# Side-chain edits in a minibinder against an AraC effector-binding domain

The target was an AraC effector-binding domain-containing protein from Pseudonocardiaceae.

Target sequence: MTYAVELTELDSIDAAHLRRHTTTADIGECVGMGLDALYTFVSEAGTTPNGPPQAAYPGDFQPGEELDLDLYLPIPGGLPSQGDIDIVTLDGGPAARTSHHGPYDKIGAAYEAVYEWVRESGRQPAGAPRELYLCGPESTPDPADYVTDVVLPLRNG

Starting binder sequence: SSLADYFSALSADYDKDKGLLTIAARDPDGYSFLLDQAPVPSVEAVKNMTMEEIDEEFPDFSEDGKEAIFELLRGMEGGKLILTLTN

Computed backbone of the complex, before any changes:
């Protein structure tokens, strides 16, 4: 699949946030269960999300070992924290962004395209890459129709 | 000879209980993420593959993921590649 990588400007957003601990074999299940918990929290708080759910790897890890995932669900502001769900601000700013169409297990090439583009542009990363789930199992029964953006925040030039 | 110069490391692991090959990348600031993952019957099944065989077996892997498999087969430890094998 050919990826078009673009420089964009992210808005600053508020999100419900949940950190989960998992292994590389269980990442998919962990994301699914964690996003379900975030959707339930937002619904029980009497509001609706105002953007796509997101995931990030907040640190360094080796494959086959344990790792943390950060999960986010954009919300209107003003919700209180509950249990292990807190409310955070995701900073805006410049980012490299591309869209991956298809199953989640084929997303590696999208990461490769983003990082290659950033390196060739002379720009520098400013944080962890994020996956934005624009269209997933809640929207379509066919994984071939999934849409996931890979977004890499960049330092200001 | 040419590993990707936009990642600081590529790492691989094989979980023999699940038959799962996992490849992760590390970016220039030290953040890791999952790059490619697939079921594989054994490390021995992949360690003798040519690049042509890797392209045929893993058509959907990133080019860096295919290179990580190939470097694993050659037993190389480069400054840009960190390979971890488990049996």
């Amino acid at each position: 699949m050919t990826y078009a990588v673009e420089l964009t400007e992210l808005d600053s957003i508020d999100a419900a946030h949940l950190r989960r601990h998992t292994t590389t074999a269980d990442i998919g299940e962990c994301v699914g269960m964690g996003l379900d918990a975030l959707y339930t929290f937002v619904s029980e708080a009497g509001t609706t999300p105002n953007g796509p759910p997101q995931a990030a790897y907040p640190g360094d890890f080796q494959p086959g070992e344990e790792l943390d995932l950060d999960l986010y669900l954009p919300i209107p502001g003003g919700l209180p924290s509950q249990g292990d769900i807190d409310i955070v601000t995701l900073d805006g700013g410049p980012a490299a962004r591309t869209s991956h169409h298809g199953p989640y297990d084929k997303i590696g090439a999208a990461y490769e395209a983003v990082y290659e583009w950033v390196r060739e542009s002379g720009r520098q990363p400013a944080g962890a890459p994020r996956e934005l789930y624009l269209c997933g199992p809640e929207s379509t029964p066919d994984p071939a129709d999934y849409v996931t953006d890979v977004v890499l925040p960049l330092r200001n030039g | 000879s040419s590993l990707a110069d936009y990642f600081s490391a590529l790492s691989a692991d094989y979980d023999k209980d699940k038959g799962l090959l996992t490849i992760a990348a590390r970016d220039p600031d030290g953040y890791s993420f999952l790059l490619d993952q697939a079921p594989v019957p054994s490390v021995e099944a992949v360690k003798n593959m040519t690049m042509e065989e890797i392209d045929e077996e893993f058509p959907d892997f990133s080019e860096d993921g295919k290179e990580a498999i190939f470097e694993l087969l050659r037993g190389m430890e480069g400054g840009k590649l960190i390979l971890t094998l488990t049996n």

All structures and outcomes here were computed, and none was confirmed by experiment.

1. The first variant carried F7M+A24E. In the starting binder, loop residue Phe7 lay against target Tyr115, and Ala24, in the second strand, against target Pro63. Predicted binding was much weaker, and no reliable bound arrangement emerged. Losing an aromatic ring or putting a charge beside proline could each have been responsible. The starting design was kept.

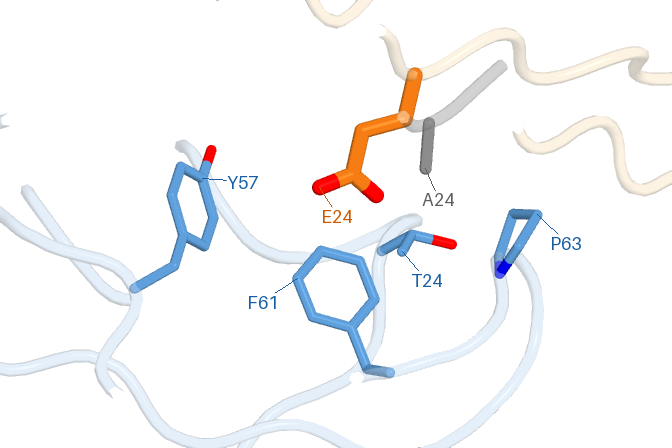
A24E overlaid on the earlier pose, with the old side chain gray, the new one orange, and target Thr24, Tyr57, Phe61 and Pro63 blue. Dashes in these pictures mark polar contacts in a single prediction; the text counts only contacts that most of the models share.

2. P28L+D64Y changed a loop proline that touched target Tyr115 and a third-helix aspartate close to the like charge of target Glu112. The pair was predicted to impair binding. Binder Leu28 made no consistent contact, while Tyr64 stayed against target Glu112. Losing the proline's contact may have outweighed any relief of repulsion.

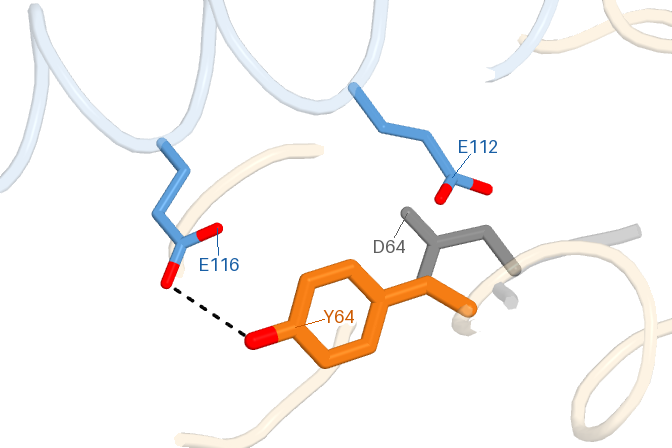
D64Y beside target Glu112 and Glu116.

3. Next came D13F+S32T. Binder Asp13, in the first strand, touched target Pro63 and Gly64, while Ser32, in the third, hydrogen-bonded to target Gly59, Asp60 and Phe61. Predicted binding was about the same, and the edits were not kept. Their contacts persisted except for the hydrogen bond to target Phe61, suggesting some tolerance at both positions.

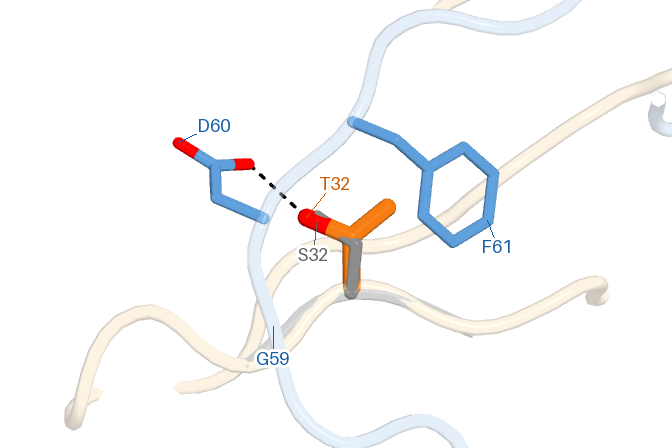
S32T with target Gly59, Asp60 and Phe61.

4. L34P+D64N replaced a third-strand leucine resting on target Ile27 and the aspartate beside target Glu112. This variant was predicted to bind much more tightly and became the best design so far. Binder Pro34 reached target Tyr57 as well as Ile27, and Asn64 had no stable contact. A compact ring fitting a hydrophobic patch, the removal of charge repulsion, or both could explain the gain.

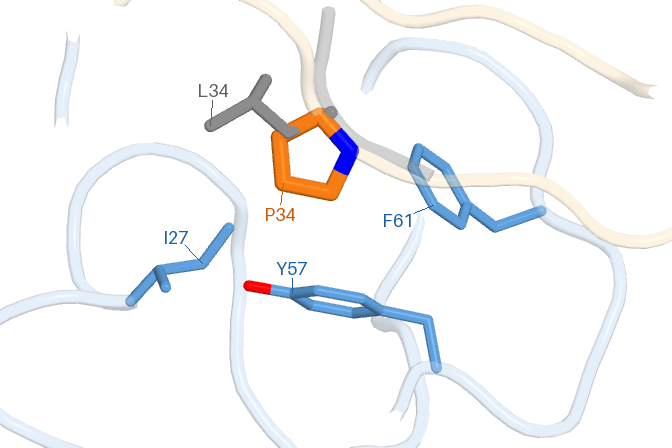
L34P among target Ile27, Tyr57 and Phe61.

5. On that new background, F7I+K80V altered binder Phe7, now against target Glu112 and Tyr115, and fourth-strand Lys80, against target Pro63. The result was a much poorer predicted binder. Ile7 had no lasting contact, and Val80 only grazed target Gln62 and Pro63. These shorter, branched side chains probably lacked the reach of the originals.

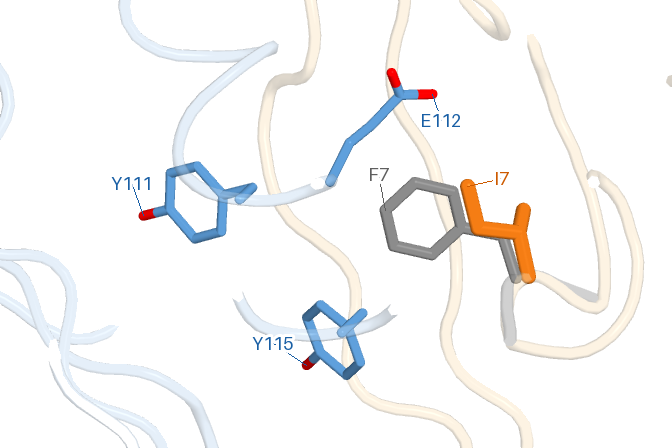
F7I near target Tyr111, Glu112 and Tyr115.

6. T22S+R26S edited the binder's second strand, where Thr22 touched target Thr24 and Arg26 formed a salt bridge with target Asp60. Predicted binding was far weaker. Ser22 made only glancing contact, and Ser26 offered target Asp60 a hydrogen bond without a complementary charge. Both the reduced packing and the missing salt bridge plausibly mattered.

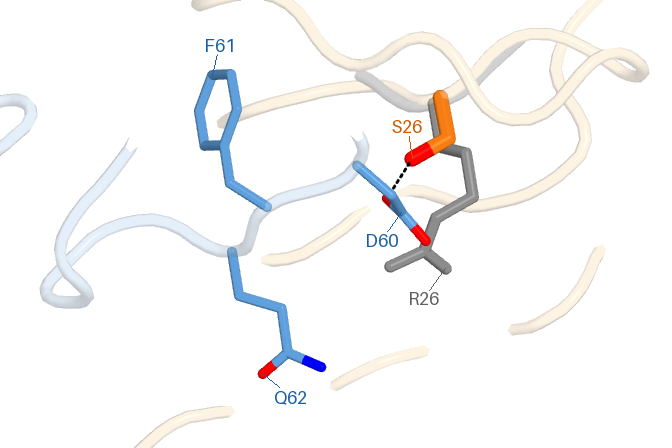
R26S with target Asp60, Phe61 and Gln62.

7. K18S+D29E involved two binder loops. Lys18 hydrogen-bonded to the backbone of target Ala25 and paired with target Asp26, whereas Asp29 merely brushed target Pro125. The variant was expected to be a much weaker binder. Ser18 lost those polar interactions, while Glu29 settled against target Pro125 and gained a salt bridge to target Arg155. The new charge pair apparently could not replace the old one.

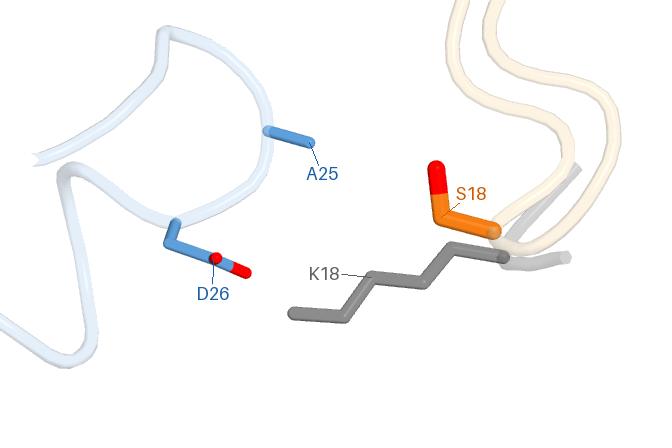
K18S beside target Ala25 and Asp26.

8. T22S+K80D changed the threonine contacting target Thr24 and the lysine contacting target Pro63. Together they were predicted to impair binding. Binder Ser22 scarcely reached its partner, and Asp80 held no regular contact. Shortening either side chain may have cost packing, but their effects could not be separated.

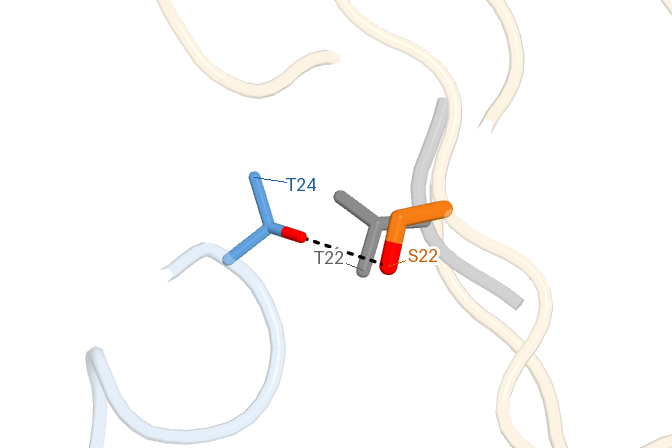
T22S next to target Thr24.

9. S32M+E57L replaced the serine bonded to target Gly59 and Asp60, and a second-helix glutamate salt-bridged to target Lys106. Predicted binding was essentially unchanged, so the best design so far stood. Binder Met32 and Leu57 gave up the polar side-chain interactions but retained backbone hydrogen bonds to target Gly59 and Lys106, respectively. The backbone seemed to matter more at these positions.

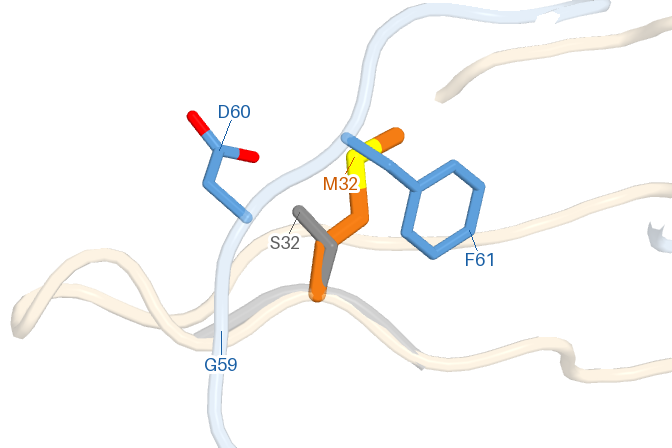
S32M with target Gly59, Asp60 and Phe61.

10. S32N+D36F changed that same serine along with third-strand Asp36, which touched target Lys106 and hydrogen-bonded to the backbone of target Ile107 and Gly108. The variant was predicted to bind much more weakly. Binder Asn32 lacked the backbone bond to target Gly59, and Phe36 only skimmed target Asp105. Aspartate can accept hydrogen bonds from exposed amides at the start of a helix, which phenylalanine cannot, so the strand probably loosened at both positions.

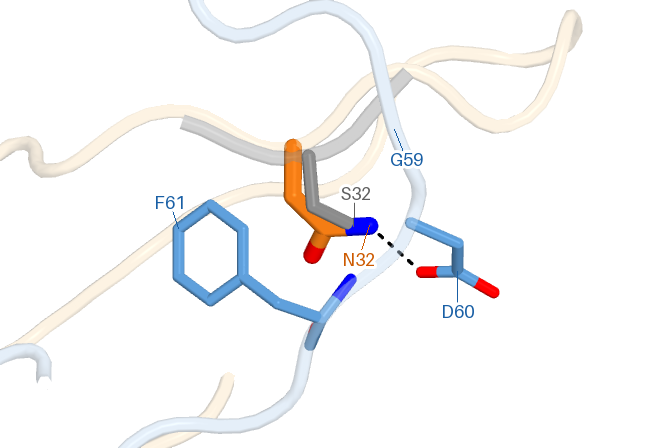
S32N near target Gly59, Asp60 and Phe61.

11. K18R+Q37R substituted the lysine paired with target Asp26 and a third-strand glutamine hydrogen-bonded to target Thr24, Asp105 and Lys106. This was a far poorer predicted binder. Arg18 kept the salt bridge but lost the hydrogen bond to target Ala25, and Arg37 retained only the link to target Thr24. The bulkier arginines may have fitted these polar sites less well.

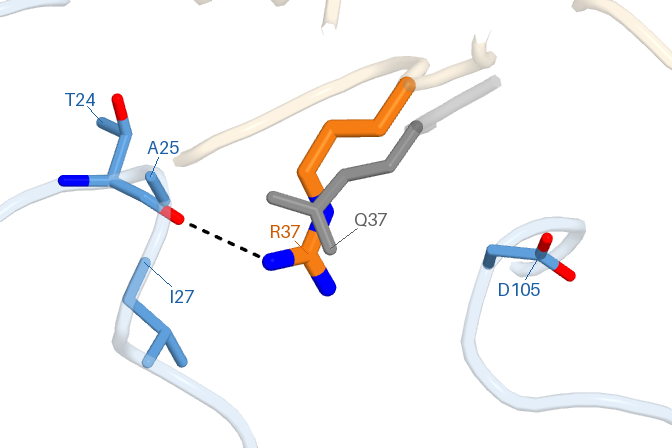
Q37R among target Thr24, Ala25, Ile27 and Asp105.

12. Y6W+Q37D altered that glutamine again, plus a loop tyrosine lying along target Glu112, Tyr115, Glu116 and Arg119. The edits were predicted to impair binding severely. The binder could not be placed with confidence, leaving no contacts to interpret. An oversized ring, or a negative charge near target Asp105, might have been the cause.

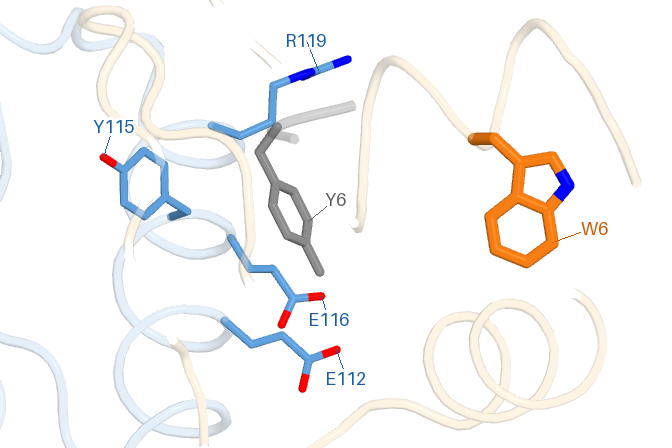
Y6W overlaid on the earlier pose, with target Glu112, Tyr115, Glu116 and Arg119.

13. In D29L+I82L, the original loop aspartate hardly met target Pro125, and the fourth-strand isoleucine rested on target Pro63. Predicted binding was much weaker, with no dependable placement of the binder. The modest original contacts did not explain so large an effect.

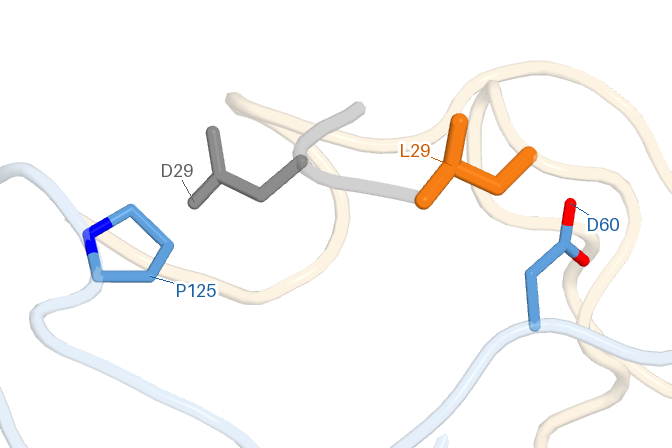
D29L overlaid on the earlier pose, with target Asp60 and Pro125.

14. Y31N+D36F returned to the binder's third strand, where Tyr31 lay across target Pro58, Gly127 and Ala128, and Asp36 bonded to target Ile107 and Gly108. The variant was expected to be a weaker binder. Asn31 touched only target Ala128, and Phe36 again lacked the aspartate's hydrogen bonds. Reduced aromatic packing and lost polar anchoring were both likely contributors.

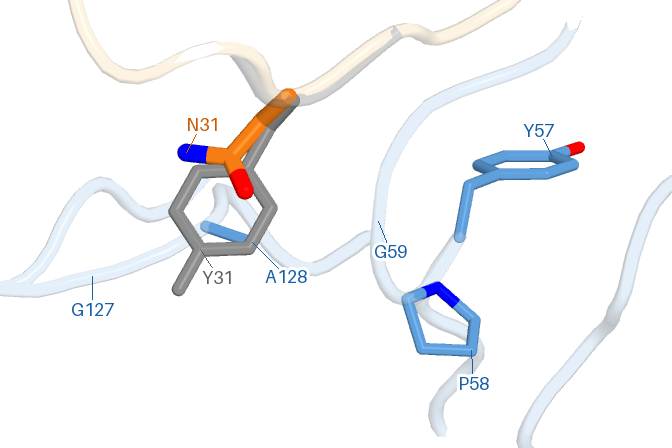
Y31N among target Tyr57, Pro58, Gly59, Gly127 and Ala128.

15. D13P+L81I changed binder Asp13, which now hydrogen-bonded to target Thr24 and touched target Pro63, and fourth-strand Leu81, at the fringe of that proline. The variant was predicted to bind far more weakly. The binder shifted, with Pro13 meeting target Gly64 and Ile81 making no persistent contact. Since phenylalanine had been tolerated at position 13 in the starting design, proline may have distorted the strand.

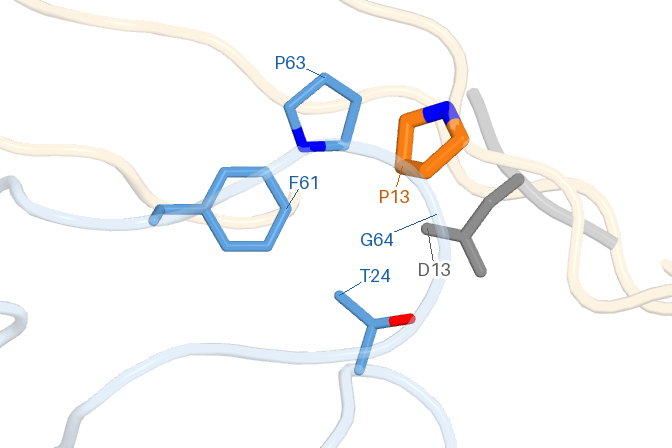
D13P with target Thr24, Phe61, Pro63 and Gly64.

16. D29E+Y31F lengthened the aspartate near target Pro125 and removed the hydroxyl from the tyrosine covering target Pro58, Gly127 and Ala128. A much poorer predicted binder resulted, without a trustworthy bound structure. The contacts offered no clear explanation. Every variant editing binder Asp29 fared much worse, although each carried another edit too.

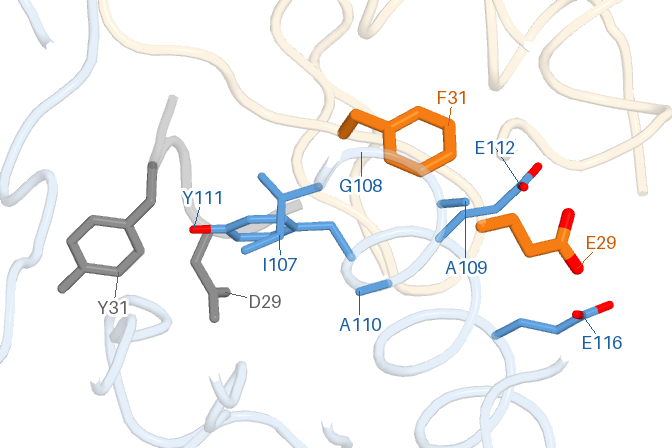
D29E+Y31F overlaid on the earlier pose, with target Ile107 through Glu112 and Glu116.

17. D36N+L81D neutralized the aspartate bonded to target Ile107 and Gly108, and put a charge in place of the leucine bordering target Pro63. Predicted binding was far weaker, and the binder's position was uncertain. Asparagine may have engaged the target backbone less well, or Asp81 may have disturbed the binder's own packing.

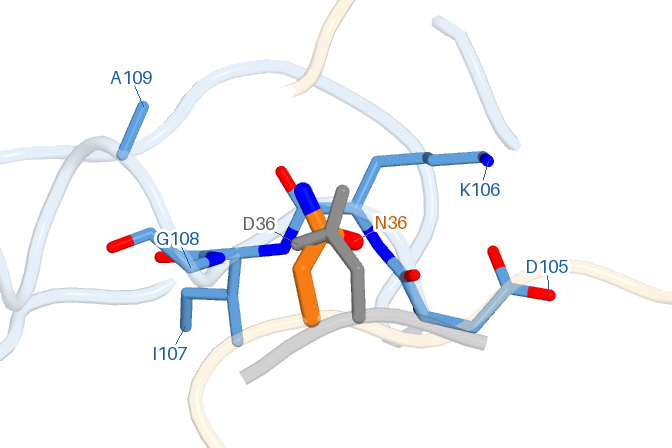
D36N overlaid on the earlier pose, with target Asp105 through Ala109.

18. G65M+L81A replaced a third-helix glycine that just reached target Glu112 and the leucine at the edge of target Pro63. The pair was predicted to improve binding and was kept. Binder Met65 lay against target Glu112, while Ala81 remained peripheral. Methionine's flexible chain may have added packing along the glutamate's carbon atoms, though neither edit was tested alone.

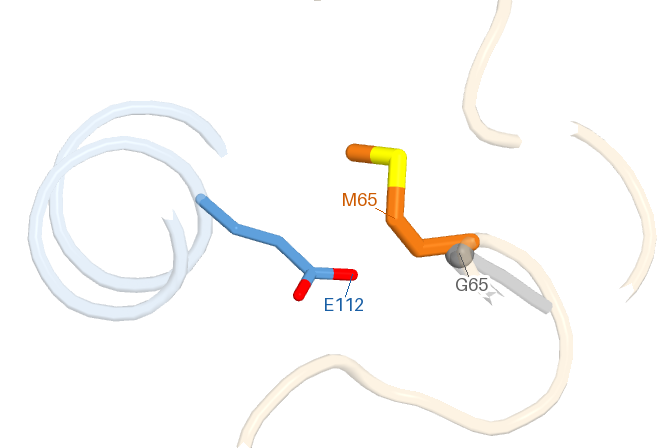
G65M beside target Glu112.

The best design overall was variant 18, carrying L34P+D64N+G65M+L81A. It was predicted to bind much more tightly than the start, with a confidently modelled interface.

Final binder sequence: SSLADYFSALSADYDKDKGLLTIAARDPDGYSFPLDQAPVPSVEAVKNMTMEEIDEEFPDFSENMKEAIFELLRGMEGGKAILTLTN

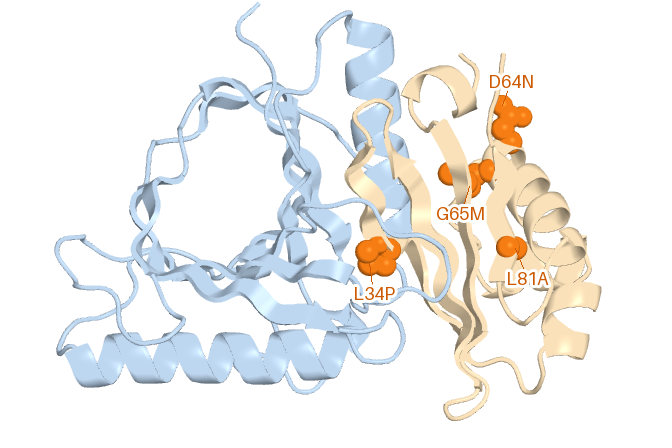
The final complex, with the target pale blue, the binder pale orange, and side chains differing from the start as orange spheres.

For this target, the predictions favored an interface centered on the binder's third strand. That meant tyrosine at 31, a backbone bond from 32 to target Gly59, proline at 34 against target Ile27 and Tyr57, aspartate at 36 for the start of the target helix, and glutamine at 37. Binder Phe33 and Leu35 supplied further hydrophobic contact but were never varied.

Around that strand, the favored binder kept aromatic Tyr6 and Phe7 against target Tyr115, and positive Lys18 and Arg26 opposite target Asp26 and Asp60. Binder Thr22 met target Thr24, and Lys80 and Ile82 covered target Pro63. Near target Glu112, the preferred combination was neutral asparagine at 64 and methionine at 65.

The predictions disfavored variants that shortened binder side chains at 7, 18, 22, 26 or 80, put proline at 13, or replaced Asp29, Tyr31, Asp36 or Gln37, even conservatively. Because the edits came in pairs, each preference for a single position remained an inference.